# Designing a Minibinder Against a Csx3-Family Protein

The target is a CRISPR-associated protein of the Csx3 family.

Target sequence: MTTYKIELEGDVMKVNFGEPAQNDQIVRDVAARLEEMTETGELKGGVLLKINGPASLPVACVLTHKVAHIYGAISVFDPKIGKYVICITHNPAYKVGDLID

Starting binder sequence: SFERSRKALKEAKKAVKGLGPNDVDKVLAMLAVFKQYFPEEEQIAKQLEEYANEGKYLQGVMYLDVVLPYFDPEEQPMRKFMKKVFEKMAKLNQ

In silico complex, binder last:
Amino acid sequence: MTTYKIELEGDVMKVNFGEPAQNDQIVRDVAARLEEMTETGELKGGVLLKINGPASLPVACVLTHKVAHIYGAISVFDPKIGKYVICITHNPAYKVGDLID
Amino acid sequence: SFERSRKALKEAKKAVKGLGPNDVDKVLAMLAVFKQYFPEEEQIAKQLEEYANEGKYLQGVMYLDVVLPYFDPEEQPMRKFMKKVFEKMAKLNQ
């Protein structure tokens, strides 16, 4: 039914592939899902977001674009390093490239 | 390393010998080999186990496609083999 799954648990946004699809459909579904989460108040912002799960480059772009302005910093889990990497920051406590748990 | 990846691949091939459409246990055995040799990649193993247990084999292929670029060429043969196993299971269960 849906091509991409997004679940927010505290400061962790867990993401995963849903029904198989090409990236154009997945990007459309991600944009719609994030808008829905904003409208329902589920996606409120905060100090730091930790995004964990698989994303192609186009999907990662749409995810981060939607959340970048409502969180103080955005981090993404690197499955080889095994830690979150700060990718976007508006908060002097975090620098781009910082590794956090 | 090259040697760790080679040993893991050999054991993984043994684990999935004779793979049929209902052999999720063989896929899980292959993933156990992966966890044994690459314990630092726990989240990769857990995600693939979840896909296998849910019959989401195409999602496992998509996942490995986005993960492979993180690894050096000498590390990729085991992960490419795991992708082939998920592809085969997807085809067997279509």
């Amino acid at each position: 039914m849906t091509t991409y799954k997004i679940e927010l648990e505290g400061d962790v946004m867990k993401v995963n592939f849903g029904e198989p699809a090409q990236n154009d459909q997945i990007v459309r579904d991600v944009a719609a899902r994030l808008e829905e989460m904003t409208e329902t108040g589920e996606l409120k912002g905060g100090v730091l977001l930790k995004i964990n799960g698989p994303a192609s480059l186009p999907v990662a772009c749409v995810l981060t674009h939607k959340v970048a302005h409502i969180y103080g910093a955005i981090s993404v889990f690197d499955p080889k390093i095994g830690k979150y990497v700060i990718c976007i920051t508006h908060n002097p406590a975090y620098k781009v490239g910082d590794l956090i748990d | 390393s090259f040697e760790r990846s080679r040993k893991a691949l050999k054991e993984a091939k043994k684990a999935v010998k004779g793979l049929g459409p209902n052999d999720v246990d063989k896929v899980l055995a292959m993933l156990a080999v992966f966890k044994q040799y690459f314990p630092e990649e726990e989240q990769i193993a857990k995600q693939l186990e979840e896909y296998a247990n849910e019959g989401k084999y195409l999602q496992g292929v998509m996942y490995l496609d986005v993960v492979l670029p993180y690894f050096d060429p000498e590390e990729q043969p085991m992960r490419k083999f795991m992708k082939k196993v998920f592809e085969k299971m997807a085809k067997l269960n279509q």

The structures and binding effects described here are all computed; none has been measured in an experiment.

## The binder's C-terminal end: L68, P77 and E75

The first round makes the mutation L68E in helix 4 of the binder. Binding-wise, the L68E variant is predicted to be improved, and it becomes the reference. Neither L68 nor E68 has a lasting contact with the target, so the change acts indirectly, if the model is right. Around it, binder E41 forms a salt bridge with target K80 and E40 settles against the same lysine, while Q43 loses its hydrogen bond to N52, V66 its contact with P54 and F71 its contact with K80. These mixed shifts do not clearly explain the gain.

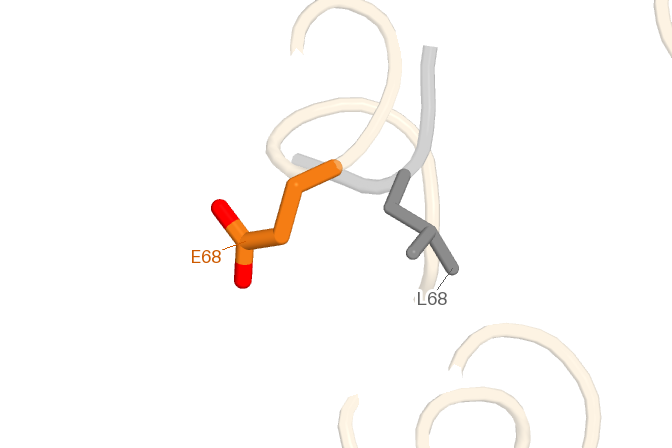
Close-up of L68E, with the old side chain in gray and the new one in orange; no target residue (blue in these close-ups) is near enough to be drawn. Throughout, dashed lines are the polar contacts of just the one model drawn; the text follows the consensus of the predictions, so the two can differ.

The next mutation is P77A, in helix 5 of the binder. The P77A variant is predicted to associate with the target about as readily as the reference, which stays as it was. Neither proline nor alanine reaches the target here, and no other contact changes. A neutral result is what one would expect of a small side chain swapped away from the interface.

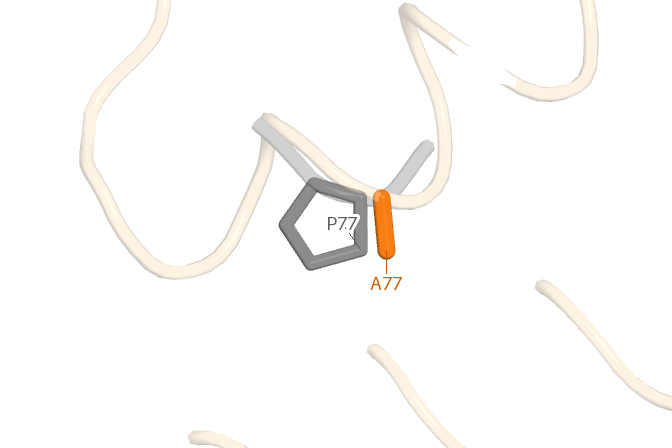
Close-up of P77A, where no target residue is near enough to be drawn.

E75L also falls in helix 5. Upon E75L, the complex with the target is predicted to form less readily, and the reference is kept. E75 makes a salt bridge with target K80, pairing a negative charge with a positive one. Uncharged L75 cannot do this and finds no contact of its own, and nearby E40 also comes away from K80. Perhaps a greasy side chain with nothing to rest against suits this spot poorly, though the lost contacts could matter too.

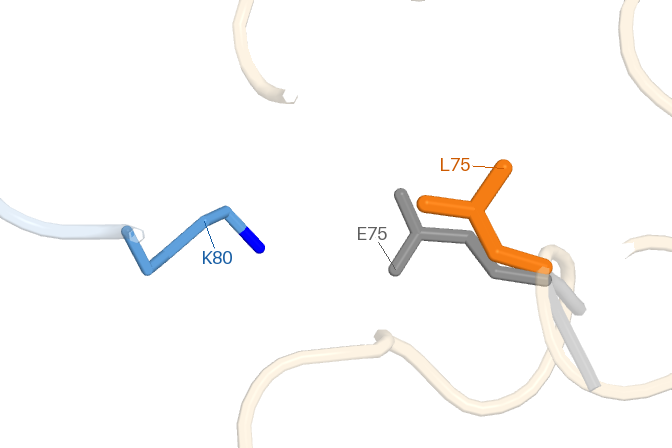
Close-up of E75L, with target residue K80.

## Helix 3 beside N16

Q47I replaces a polar side chain in helix 3 with a greasy one. With Q47I applied, binding to the target is presumably much reduced, so the mutation is dropped. In the reference, Q47 only grazes target N16, and I47 does not touch it at all. E40 also leaves K80, and Q43 leaves P79. Isoleucine cannot offer polar N16 a hydrogen bond, which may be part of the reason, but so light a contact hardly accounts for so large a loss.

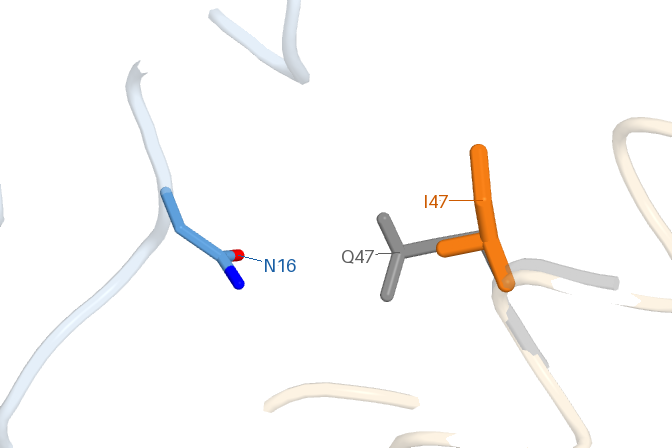
Close-up of Q47I, with target residue N16.

Y51L lies one helical turn further along helix 3. Binding-wise, the Y51L variant is predicted to be far worse than the reference, which is retained. Y51 both hydrogen-bonds to N16 and rests against it; L51 does neither. Q59 also loses its contact with F17, while V66 gains one with P54. The likeliest inference is that leucine, having no hydroxyl group, cannot replace what tyrosine gives to a polar asparagine.

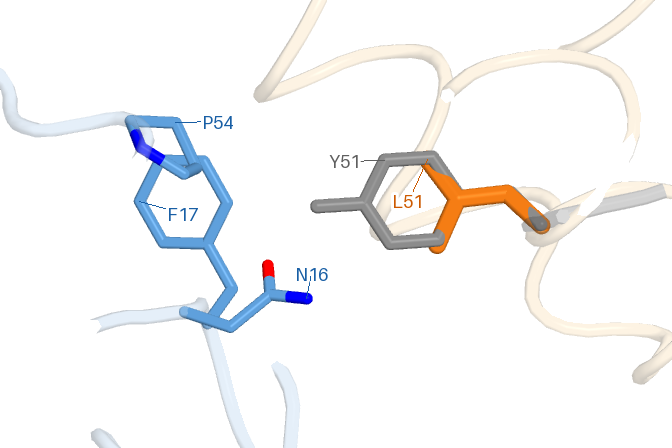
Close-up of Y51L, with target residues N16, F17 and P54.

## Helix 4 at P20, and E75 again

L58Q puts a polar side chain near the start of helix 4. The L58Q variant is predicted to associate with the target about as readily as the reference, which does not change. L58 lies against target P20, and so does Q58. The two side chains are similar in length, so the contact may depend more on reach than on greasiness.

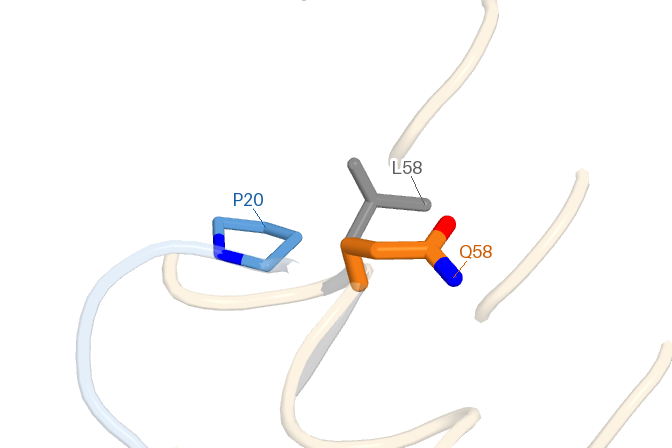
Close-up of L58Q, with target residue P20.

E75D returns to helix 5, keeping the negative charge but shortening the side chain. Upon E75D, the complex is predicted to form about as readily as before, and the reference stands. The salt bridge between E75 and K80 is nevertheless lost, as is E40's contact with K80. Both were also lost with E75L, so their absence alone does not explain that variant's weaker prediction. The greasy character of leucine becomes the more likely cause.

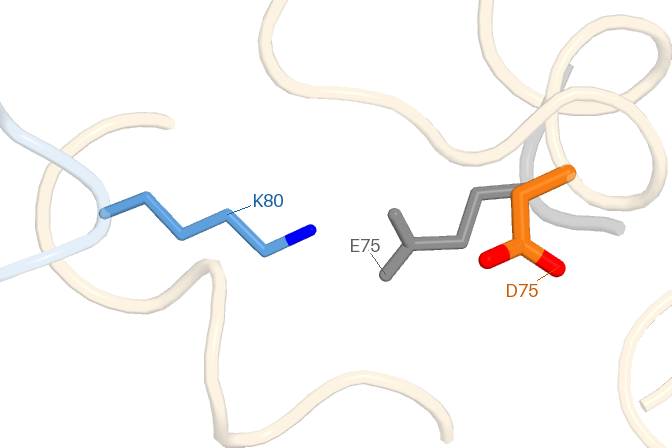
Close-up of E75D, with target residue K80.

L58I keeps position 58 greasy but changes its shape. With L58I applied, binding to the target is presumably maintained, and the reference remains. I58 still rests against P20, although M62 loses its own contact with that proline. Together with L58Q, this suggests that position 58 tolerates different side chains as long as P20 stays covered.

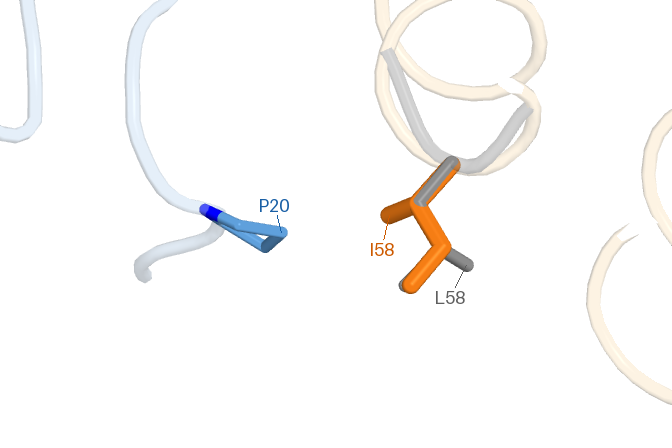
Close-up of L58I, with target residue P20.

## The K5 and F17 edge

K56R exchanges one positively charged side chain for another in the loop before helix 4. Binding-wise, the K56R variant is predicted to be about unchanged, so the reference is kept. K56 sits near target K5, a pairing of like charges, and R56 does the same. Arginine's side chain adds a hydrogen bond to the backbone of F17, but this brings no predicted benefit, perhaps because the unfavorable charge pairing remains.

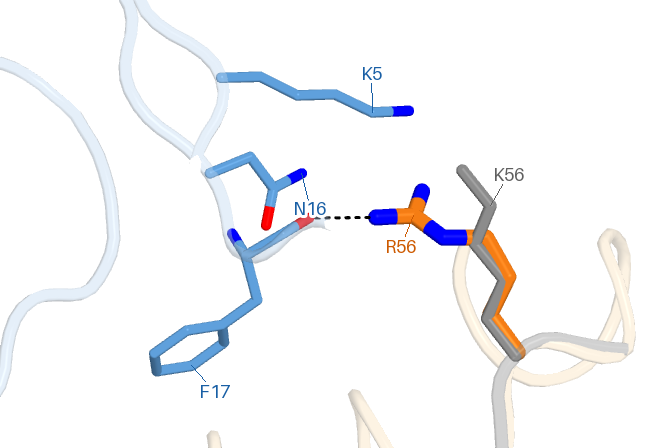
Close-up of K56R, with target residues K5, N16 and F17.

Q59K introduces a positive charge in helix 4. The Q59K variant is predicted to associate with the target less readily than the reference, and it is set aside. Q59 lies against F17, and its side chain hydrogen-bonds to the backbone of G18. K59 keeps the F17 contact and bonds to the backbone of F17 instead, but it brings its charge close to K5. That repulsion is a plausible reason for the loss. Other contacts move as well: Q43 leaves F77, M62 leaves P20, K56 is no longer close to K5, and V66 gains P54.

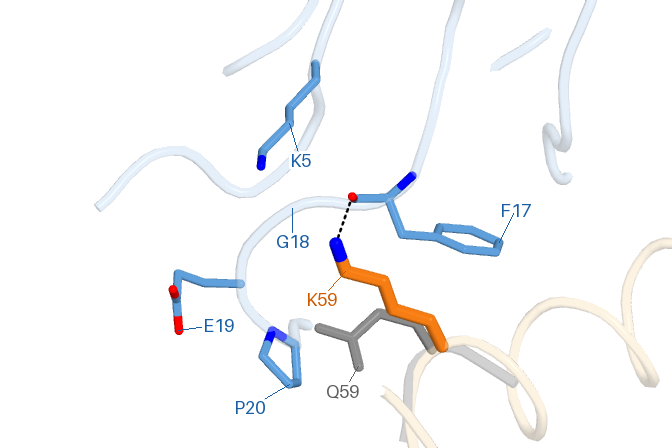
Close-up of Q59K, with target residues K5, F17, G18, E19 and P20.

## The F77, P79 and G82 surface

Q43Y places an aromatic ring in helix 3. Upon Q43Y, the complex with the target is predicted to form more readily, and the mutation is carried forward, giving a reference with L68E/Q43Y. Q43 already rests against target F77 and P79; Y43 keeps both and adds G82, while E40 loses its contact with K80. A larger, aromatic side chain probably covers this mostly nonpolar patch better than glutamine does.

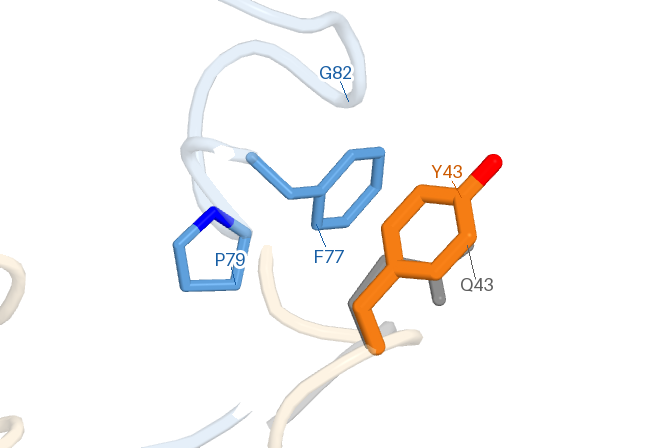
Close-up of Q43Y, with target residues F77, P79 and G82.

## Helix 1, away from the target

K13D reverses a charge in helix 1. With K13D applied, binding to the target is presumably about the same, and the reference stays. Neither K13 nor D13 touches the target, and no contact changes elsewhere. Even a reversal of charge seems to matter little at this distance.

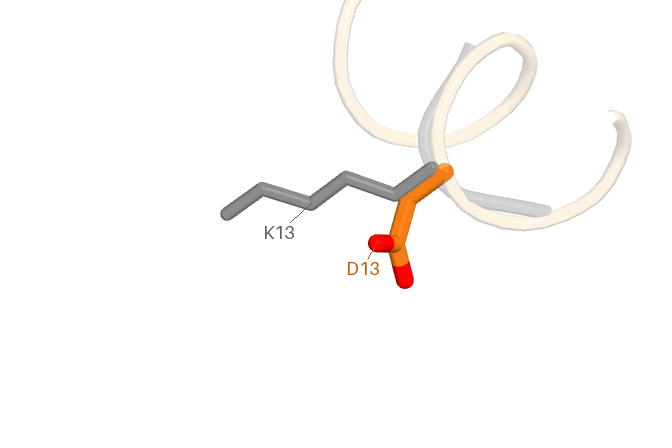
Close-up of K13D, where no target residue is near enough to be drawn.

S5A removes a small polar group, also in helix 1. Binding-wise, the S5A variant is predicted to be roughly unchanged, and the reference is not replaced. Neither side chain meets the target. Around K80, E40 regains its contact while E75 loses its salt bridge, a trade that comes with no clear net effect.

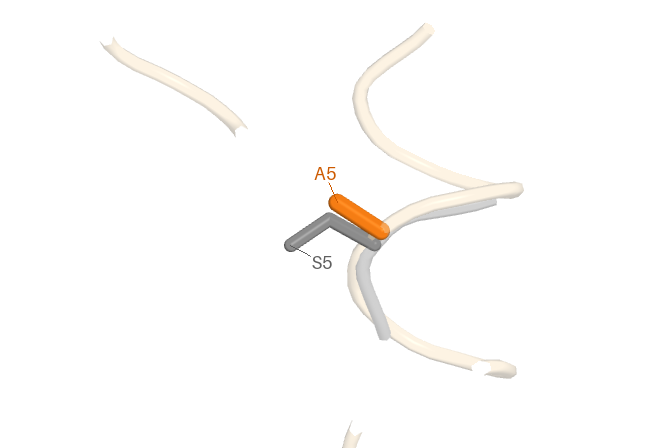
Close-up of S5A, where no target residue is near enough to be drawn.

## F17, N16 and P20 revisited

Q59M tries a greasy, uncharged side chain in place of the glutamine. The Q59M variant is predicted to associate with the target less readily than the reference, which is kept. M59 lies against F17 and G18 but loses the hydrogen bond to the backbone of G18, and M62 leaves P20. Lysine and methionine both keep the F17 contact and both lose the G18 bond, so that bond may be what makes glutamine suitable.

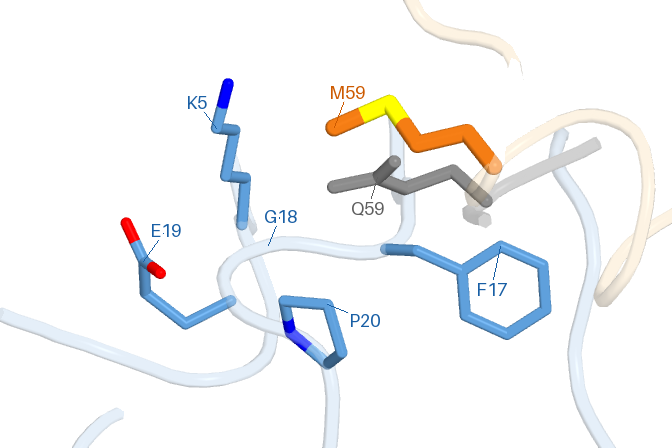
Close-up of Q59M, with target residues K5, F17, G18, E19 and P20.

Y51T swaps the helix 3 tyrosine for a much smaller residue that still has a hydroxyl group. Upon Y51T, the complex is predicted to form less readily, and the reference stands. T51 has neither the hydrogen bond to N16 nor the contact with it. Since threonine could in principle form such a bond, its small size is the probable problem: this position seems to need reach as well as polarity.

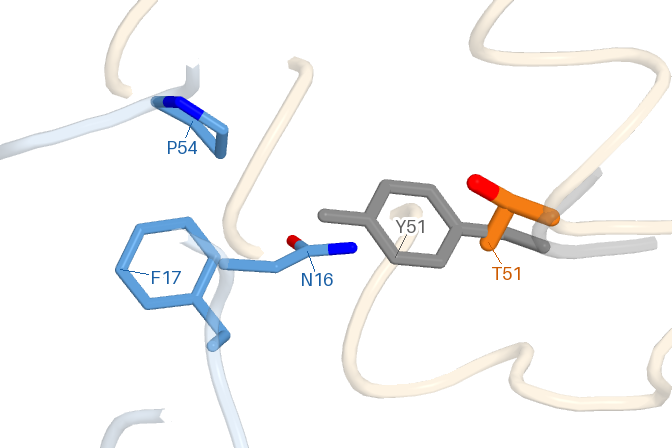
Close-up of Y51T, with target residues N16, F17 and P54.

M62Y puts an aromatic ring in the middle of helix 4. With M62Y applied, binding to the target is presumably reduced, so M62 is retained. Both side chains lie against F17 and P20, and the listed contacts therefore do not explain the result. Tyrosine's bulk may fit less comfortably here than slim, flexible methionine, but that is only a guess.

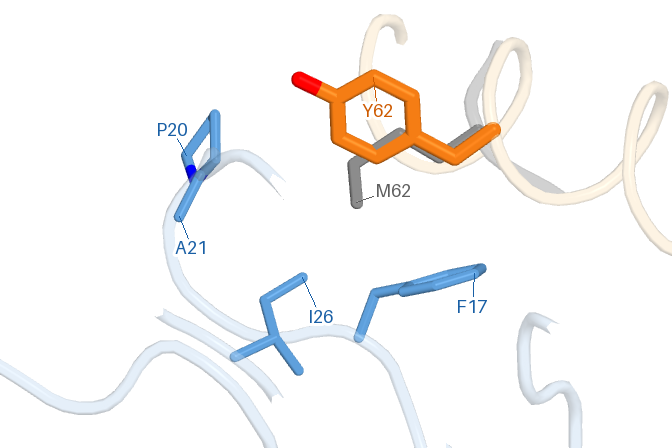
Close-up of M62Y, with target residues F17, P20, A21 and I26.

## Around K80

E40H alters the loop before helix 3. Binding-wise, the E40H variant is predicted to be about the same as the reference, which does not change. E40 only brushes P79 and K80, whereas H40 rests more firmly against K80. At the same time E75 loses its salt bridge with that lysine, which may offset the gain.

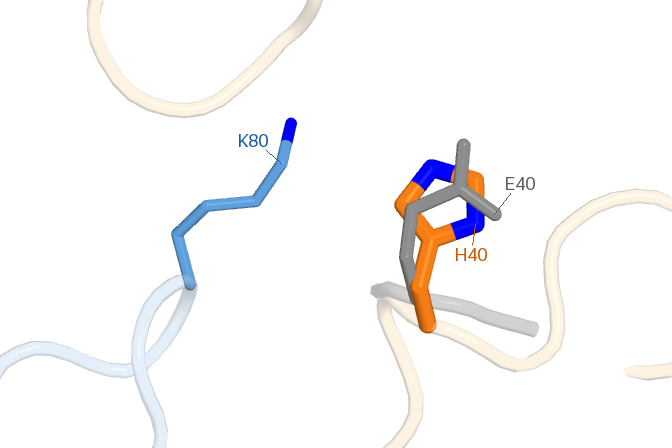
Close-up of E40H, with target residue K80.

E41L replaces the neighboring acid with a greasy residue. The E41L variant is predicted to associate with the target more readily than the reference, and it becomes the new one, L68E/Q43Y/E41L. E41 both rests against K80 and forms a salt bridge with it; L41 keeps only the first contact. Lysine has a long nonpolar stretch below its charge, and leucine may suit that part well enough to outweigh the lost pairing.

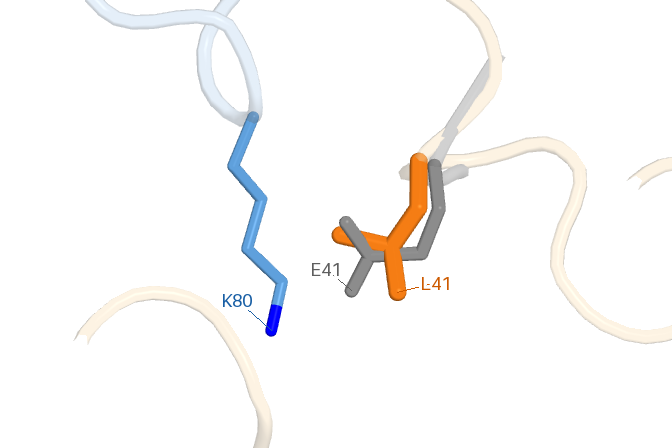
Close-up of E41L, with target residue K80.

E75P brings a rigid, uncharged residue to helix 5. Upon E75P, the complex is predicted to form about as readily, and the reference stays. The salt bridge with K80 disappears, along with a hydrogen bond to K80 from the backbone of binder residue Y70. As with E75D, losing the pairing costs little in the prediction.

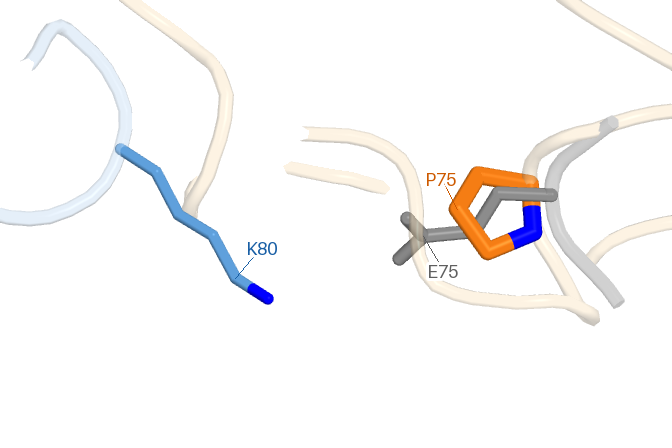
Close-up of E75P, with target residue K80.

## The best design

The best design carries L68E/Q43Y/E41L and is predicted to bind far better than the starting one.

Final binder sequence: SFERSRKALKEAKKAVKGLGPNDVDKVLAMLAVFKQYFPELEYIAKQLEEYANEGKYLQGVMYLDVVEPYFDPEEQPMRKFMKKVFEKMAKLNQ

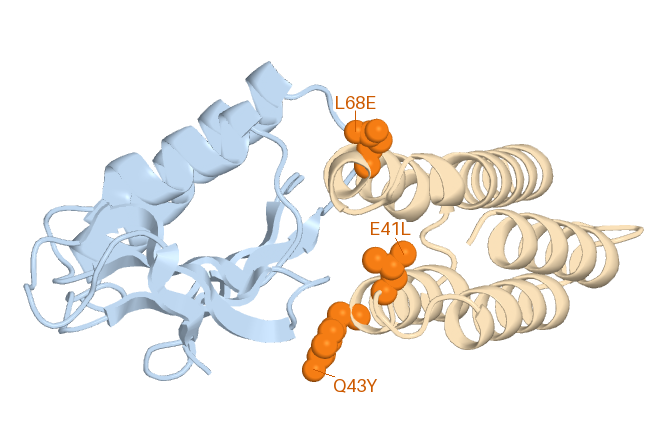
The whole final complex, with the target in pale blue, the binder in pale orange and the side chains that differ from the start as orange spheres.

## What this target wants from a binder

The predictions favor a binder whose helices 3 and 4 cover two neighboring areas: N16 to P20, and F77 to G82 with K80.

At N16, position 51 calls for tyrosine, long enough to reach the asparagine and able to hydrogen-bond with it; leucine and threonine both fall short. Position 47 is better left as glutamine than made isoleucine. At F17 and G18, position 59 favors a neutral polar side chain that can bond to the backbone of G18. A greasy replacement is predicted to be worse, and so is a positive charge, which comes close to K5. Position 62 favors methionine over tyrosine, while position 58 accepts leucine, isoleucine or glutamine against P20.

Across F77, P79 and G82, position 43 favors a broad aromatic side chain. Near K80, position 41 does better with leucine than with glutamate, even at the cost of a salt bridge. Position 75 is less demanding: glutamate, aspartate and proline are predicted to perform alike, and only leucine does worse. Acids near K80 are therefore reasonable, but no single salt bridge appears essential.

Positions that do not touch the target, such as 5, 13 and 77, mostly change little. L68E is the exception, and since its contacts do not explain its predicted benefit, it is better treated as a finding about this design than as a general rule.